Client: The target is a putative minor capsid protein from Macrococcus canis.

Target sequence: MTQLPLSFLIHEMEYHEFYGSDSWDTDLYRDPVTVKNIRFDETTVYSKDLTERKIVANGVVFVDGFHSTPILDYKEESKVYINGKKYIIVKVIPCYQPQSNTIHHYELEVV

Starting minibinder: MRLHLVKELLDLAKDPSITSDEFASIMFFIRALFINYSDDKKAIKKAKSLSDTELFNFSMEYVKANQ

Predicted starting complex, target first:
């Protein structure tokens, strides 16, 4: 049972899960969920290419498996609002506890 | 690379009130930061192979050297 200190998890977000597009190409989102006790780091994310670096995201949301509530299965293309600003999740990286199916934390790369 | 987060996490890990579970979780998170966001292959290799105590010491020196 491992947990980041709560004092690191100073932010919250409103998460709107993407679940498809209608026949008019309108993106569809589920009702918002407020996720508390997360860490948003608005620092550029680069690709890990040995020959060329590309910008792939404008920041990362860190979601702690113990303190962040509620625990969700995050989906790419979902919207999040942080401090009233809109971001789109472009990559979800689940980081599991050692030798376990229990999440340690998620890294949500956002643009 | 997110050295500002590594530094903040190390400062938290130095707090004498930190539990052993919190220390382990901080070290896991620092490993993830190196592995996922660093392009320094030697640092990534260290993050994968070092014990928590060794990684704490390595990360302290790494942040100091790259300020």
């Amino acid at each position: 049972m491992t947990q980041l200190p709560l004092s690191f998890l100073i932010h919250e977000m409103e998460y709107h899960e993407f679940y498809g597009s209608d026949s008019w190409d309108t993106d569809l989102y589920r009702d918002p969920v407020t996720v508390k006790n997360i860490r948003f780091d608005e620092t550029t994310v680069y690709s890990k290419d040995l020959t060329e670096r590309k910008i792939v995201a404008n920041g990362v949301v860190f979601v702690d498996g113990f303190h962040s509530t509620p625990i969700l299965d995050y989906k790419e293309e979902s919207k999040v609002y942080i401090n009233g600003k809109k971001y789109i999740i472009v990559k979800v990286i689940p980081c599991y506890q050692p030798q376990s199916n229990t999440i340690h934390h998620y890294e949500l790369e956002v643009v | 690379m997110r050295l500002h987060l590594v530094k903040e996490l190390l400062d938290l890990a130095k707090d004498p009130s930190i539990t052993s579970d919190e220390f382990a979780s901080i070290m896991f998170f620092i490993r993830a930061l190196f592995i996922n966001y660093s392009d320094d292959k030697k640092a990534i290799k260290k993050a994968k192979s070092l014990s928590d105590t060794e990684l704490f010491n390595f990360s302290m020196e790494y942040v100091k050297a790259n300020q």

Consultant: All structures and binding effects here are computed estimates that only experiments could confirm.

Client: What happens with R2H/L9Y in the binder?

Consultant: Predicted binding is far weaker. In the starting design, our parent, R2 forms a salt bridge with target D41, and L9 rests against target F8. The candidate has no reliable placement, so lost charge and added bulk are only possible causes.

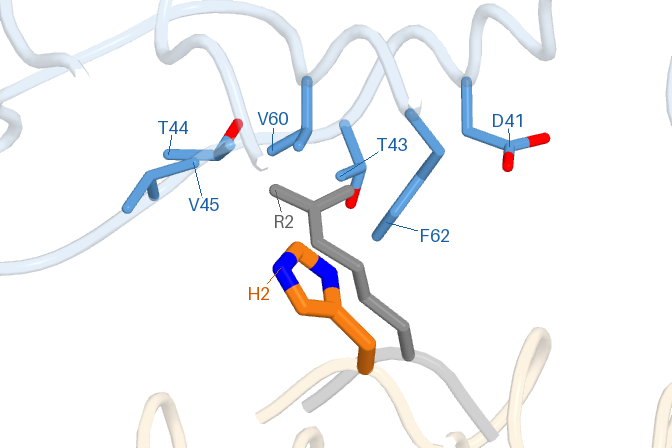
R2H near target D41, T43 and V60, with the old side chain gray, the new one orange and target residues blue. Dashes in these pictures mark polar contacts in a single prediction; only those that persist from model to model count as bonds in the text.

Client: And E8N/K41E?

Consultant: Predicted affinity decreases. Neutral N8 still touches target F8 but gives up E8's salt bridge to target R39, a plausible cost. Binder position 41 hardly engages the target either way.

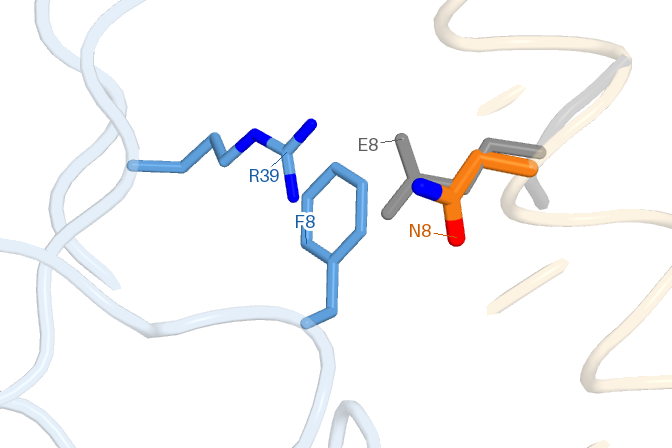
E8N beside target F8 and R39.

Client: What about E8D/D21S?

Consultant: It is disfavored by the calculation. The shorter D8 keeps the salt bridge but loses contact with target F8, while S21 gains a hydrogen bond to the backbone of target M1. Glutamate's length may matter as well as its charge.

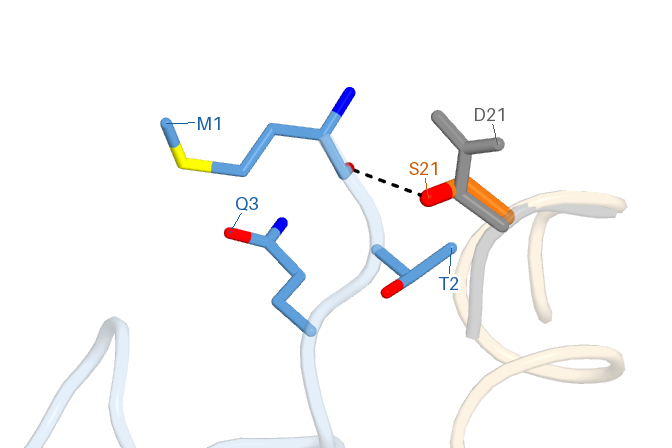
D21S beside target M1, T2 and Q3.

Client: How does E8I/A32I fare?

Consultant: It is expected to be a much weaker binder. I8 touches target F8 but cannot pair with target R39. The larger I32 reaches target H105, while binder F28 loses that contact, which might reflect crowding.

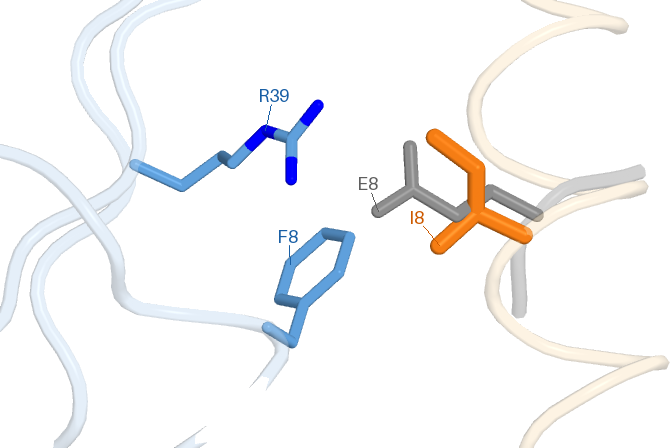
E8I with target F8 and R39.

Client: And E8Q/S25I?

Consultant: Predicted affinity falls sharply, and the binding geometry is uncertain. The parent's S25 hydrogen-bonds to target H104 and the backbone of target Q3 and L4. Isoleucine has no hydroxyl for such bonds, and Q8 removes a charge, so either swap could contribute.

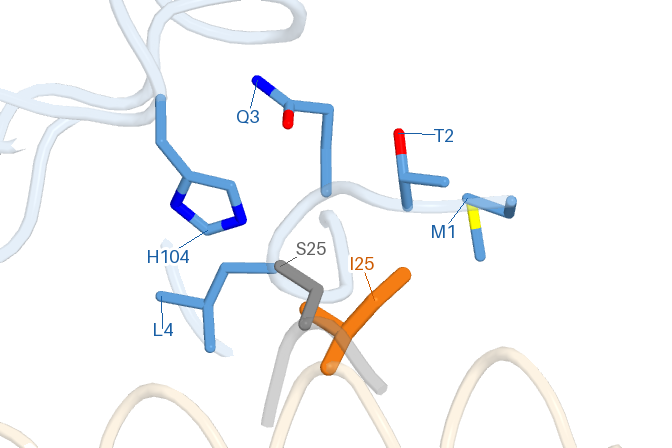
S25I among target T2, Q3, L4 and H104.

Client: What does L33Y/N36R do?

Consultant: Predicted binding is stronger, and this becomes the parent. On the second helix, Y33 keeps leucine's contact with target F62 and adds a hydrogen bond to target D41. R36 replaces a hydrogen bond to target E107 with a salt bridge and lies against target I93. Both seem suited to strands that mix acidic and nonpolar side chains, though their shares cannot be separated.

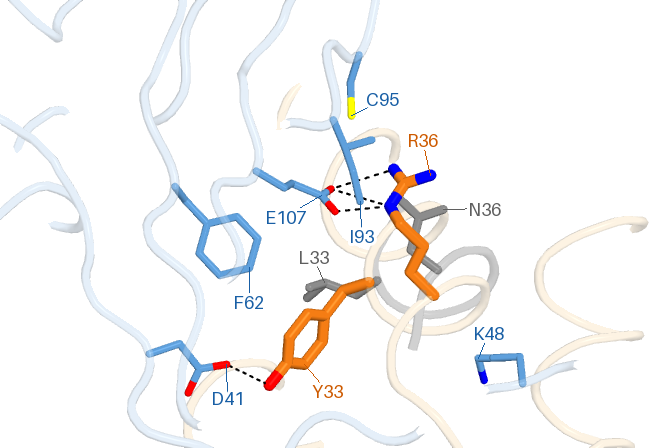
L33Y/N36R with target D41, F62, I93 and E107.

Client: How about E22Q/Y33H?

Consultant: It is far inferior by the score. H33 holds neither of tyrosine's partners, target D41 and F62, perhaps because it is too short. Binder position 22 only grazes the target before and after.

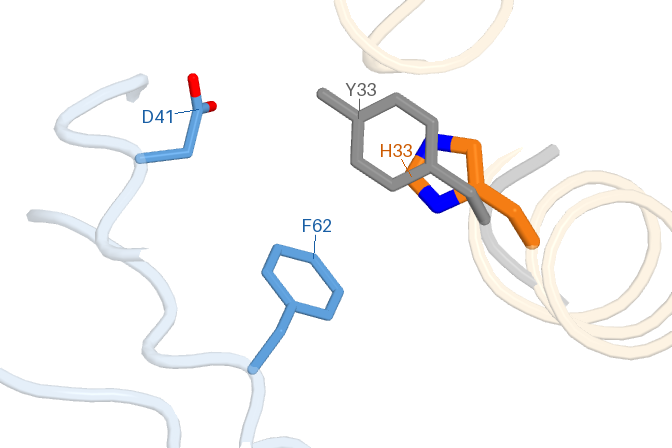
Y33H near target D41 and F62.

Client: And E8H/Y33Q?

Consultant: Predicted affinity drops steeply. Q33 hydrogen-bonds to target E107 but abandons target D41 and F62, and H8 loses the salt bridge to target R39. The new bond apparently cannot compensate.

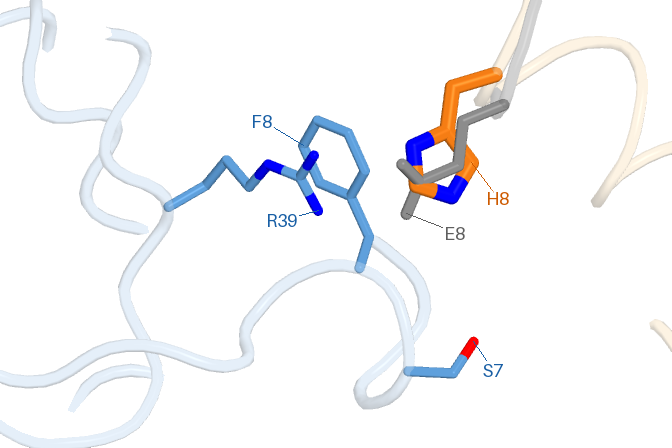
E8H near target S7, F8 and R39.

Client: What comes of P16M/S38D?

Consultant: The calculation strongly disfavors it, for reasons the contacts do not reveal. In the binder's loops, position 16 stays clear of the target, and position 38 keeps its backbone hydrogen bond to target K48.

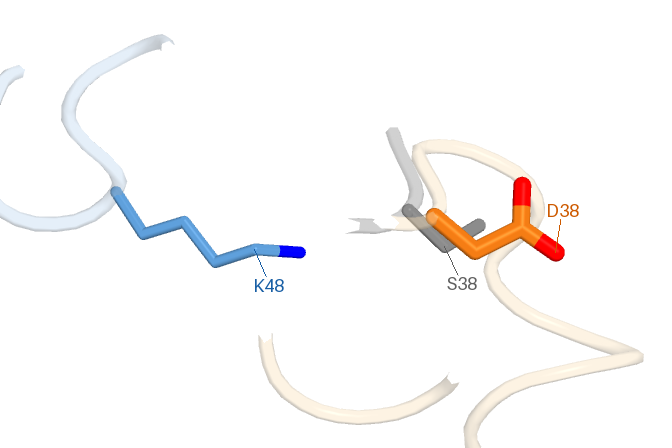
S38D beside target K48.

Client: And L9F/D39E?

Consultant: Expect a much weaker binder, with no dependable model of the complex. In the parent, L9 touches target F8 and loop residue D39 pairs with target R53. Like tyrosine earlier, phenylalanine may be too bulky at position 9, though the longer E39 could also be responsible.

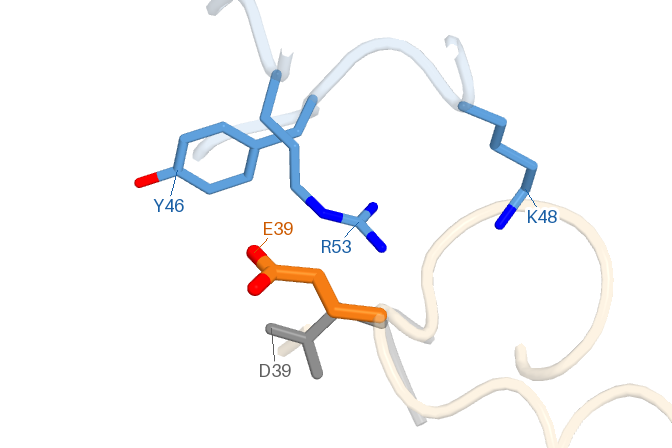
D39E near target Y46, K48 and R53.

Client: What about F28W/Y37L?

Consultant: Predicted binding is far weaker, again without a trustworthy placement. The parent's F28 sits against target P98, H104 and H105, where tryptophan may not fit. Y37 covers target V45, V60 and F62 and hydrogen-bonds to target E107 and E109, a double role leucine cannot fill.

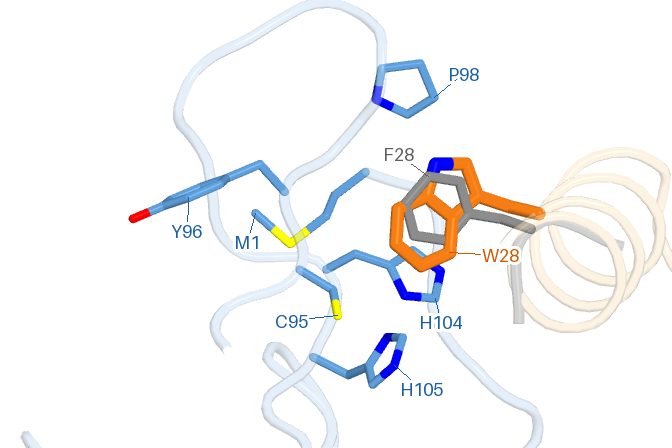
F28W near target P98, H104 and H105.

Client: How does A24V/F28M compare?

Consultant: It is inferior by the score. M28 retains target P98 and H104 but loses target H105, suggesting that a ring suits this patch. V24 touches target T2, whereas alanine touches target M1.

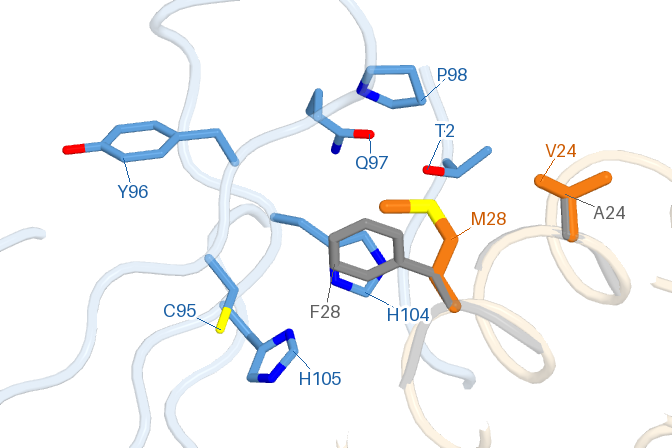
A24V/F28M with target T2, P98, H104 and H105.

Client: And R2I/L5F?

Consultant: Predicted affinity decreases greatly. The parent's R2 lies against target T43, and L5 against target F8 and D41. Losing arginine near an acid or crowding the first helix might hurt, but the candidate's position is too uncertain to tell.

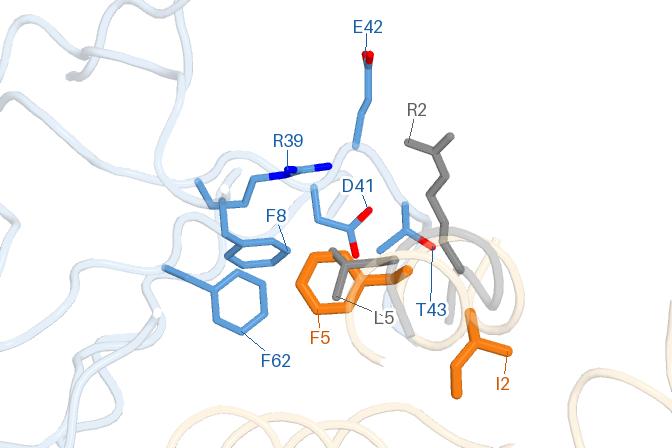
R2I/L5F near target F8, D41 and T43.

Client: What happens with A24I/I44E?

Consultant: It is expected to be a weaker binder, although E44 on the third helix gains a salt bridge to target K48. Like valine, I24 trades target M1 for T2, and binder F28 and F29 lose contact with target P98 and H105, respectively.

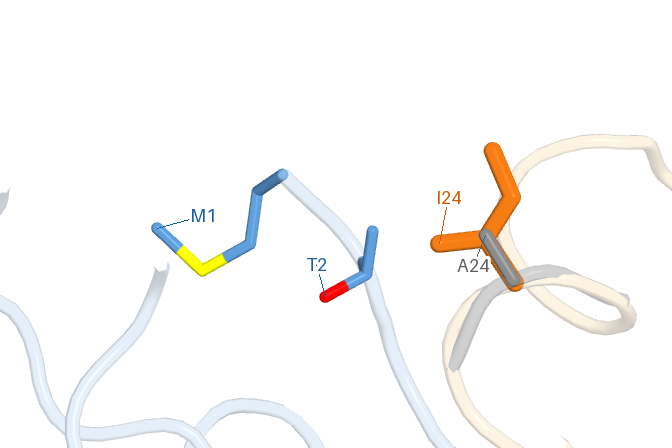
A24I beside target M1 and T2.

Client: And D21E/S38D?

Consultant: Predicted binding is weaker, and the contacts offer little explanation. Binder position 21 merely brushes the start of the target chain, and D38 keeps the backbone bond to target K48. Both candidates carrying S38D lose ground, but neither isolates it.

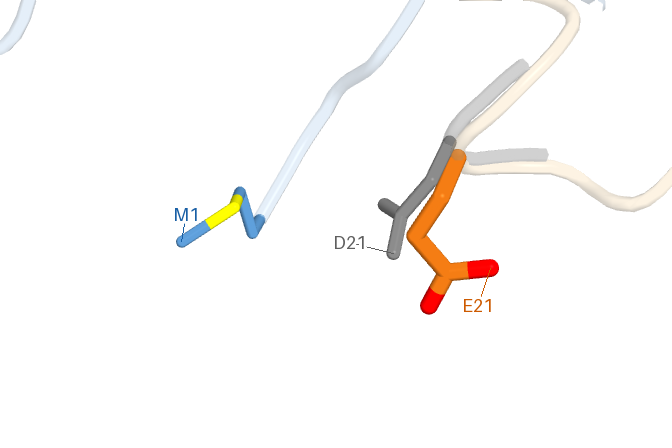
D21E near target M1.

Client: What about A24L/A32N?

Consultant: The calculation favors it, making it the new parent. L24 keeps alanine's contact with target M1, and binder D21 gains contact with target T2 and a hydrogen bond to the backbone of target Q3. Leucine may fit better than valine or isoleucine, which branch close to the helix backbone. N32 only skims target E107, yet its contribution cannot be excluded.

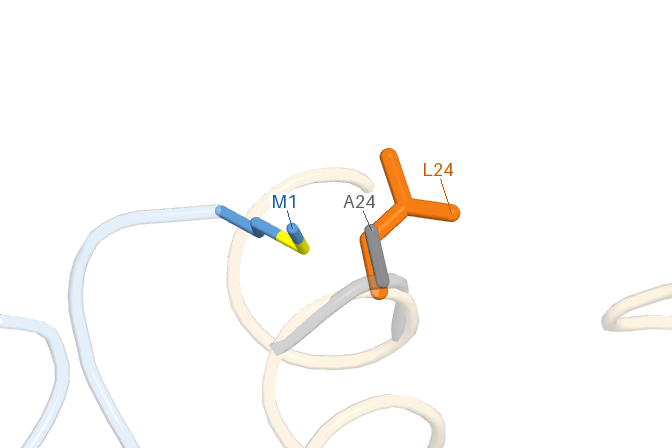
A24L against target M1.

Client: How does L12M/I26F do?

Consultant: Predicted affinity is essentially unchanged, so the parent stays. Both binder positions still touch target P5, though M12 loses target F8. The surface around this proline seems to tolerate different nonpolar shapes.

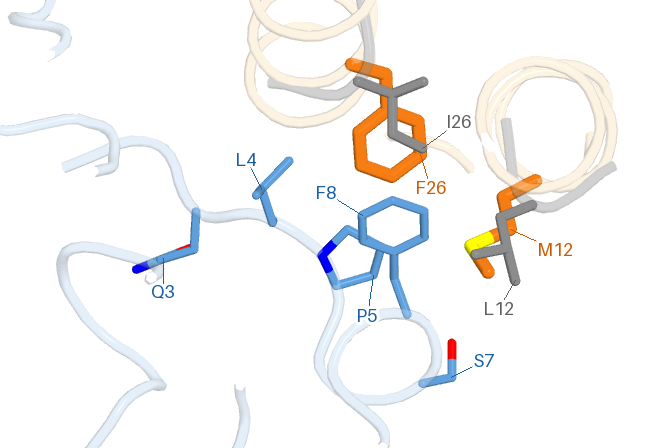
L12M/I26F around target P5 and F8.

Client: And E22M/F28Y?

Consultant: Predicted affinity increases, and both swaps carry forward. Y28 keeps the ring's contacts with target M1, H104 and H105, adds target C95, and hydrogen-bonds to the backbone of target Y96. M22 keeps target P5 and adds target T2. A hydroxyl that finds a partner and a nonpolar chain beside proline are both plausible gains.

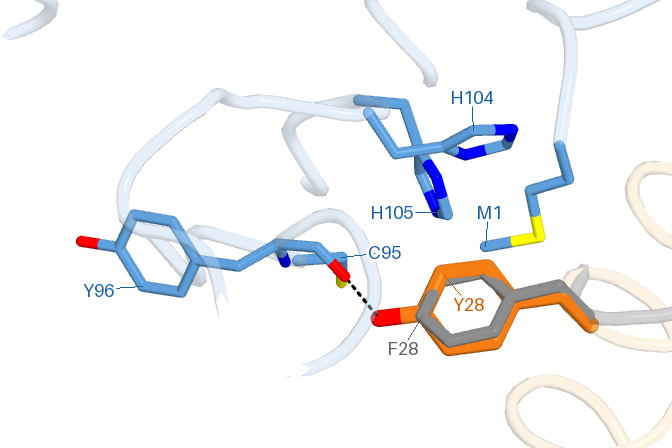
F28Y with target M1, C95, Y96, H104 and H105.

Client: What about L9T/Y33I?

Consultant: It is disfavored by the calculation. The smaller T9 keeps target F8 but loses target P5. I33 still touches target F62 but cannot hydrogen-bond to target D41, which supports the idea that tyrosine helps by serving both.

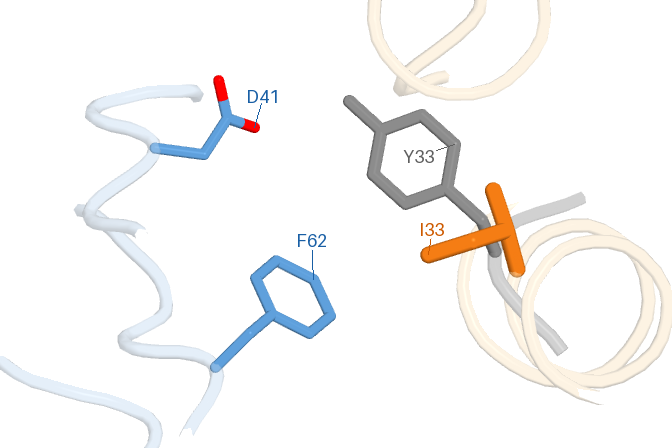
Y33I near target D41 and F62.

Client: Which design is best overall?

Consultant: The one combining L33Y/N36R, A24L/A32N and E22M/F28Y. Its predicted binding is far stronger than the starting design's, and its interface is modelled with confidence.

Final sequence: MRLHLVKELLDLAKDPSITSDMFLSIMYFIRNYFIRYSDDKKAIKKAKSLSDTELFNFSMEYVKANQ

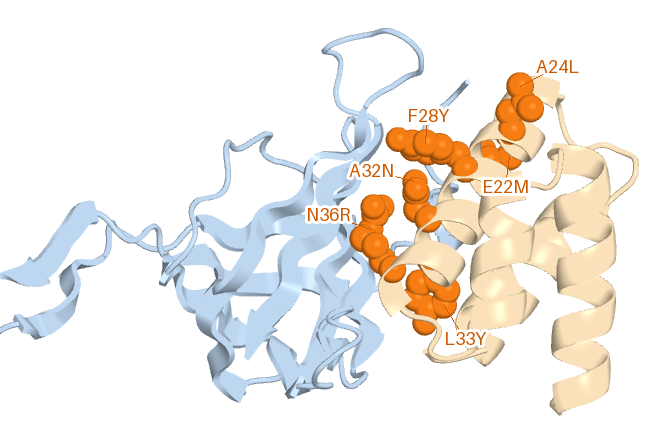
The final complex, with the target pale blue, the binder pale orange and side chains that differ from the start as orange spheres.

Client: So what does this target want from a binder?

Consultant: The predictions favor nonpolar cover for target P5 and F8, supplied by binder L5, L9, L12, M22, I26 and F29. They also favor tyrosines that both pack and hydrogen-bond: binder Y28 by target Y96 and H105, Y33 at target F62 and D41, and Y37 across target V45, V60, E107 and E109.

Complementary charges complete the modelled interface, with binder R2, E8, R36 and D39 meeting target D41, R39, E107 and R53, respectively. Near the start of the target chain, the favored design has a small hydrogen-bonding serine at binder position 25 and leucine at 24.

The predictions argue against replacing binder R2, E8, Y33 or Y37, and against aromatics at 5 or 9, valine or isoleucine at 24, tryptophan or methionine at 28, and aspartate at 38. Since every candidate pairs two swaps, these preferences for individual positions remain inferences.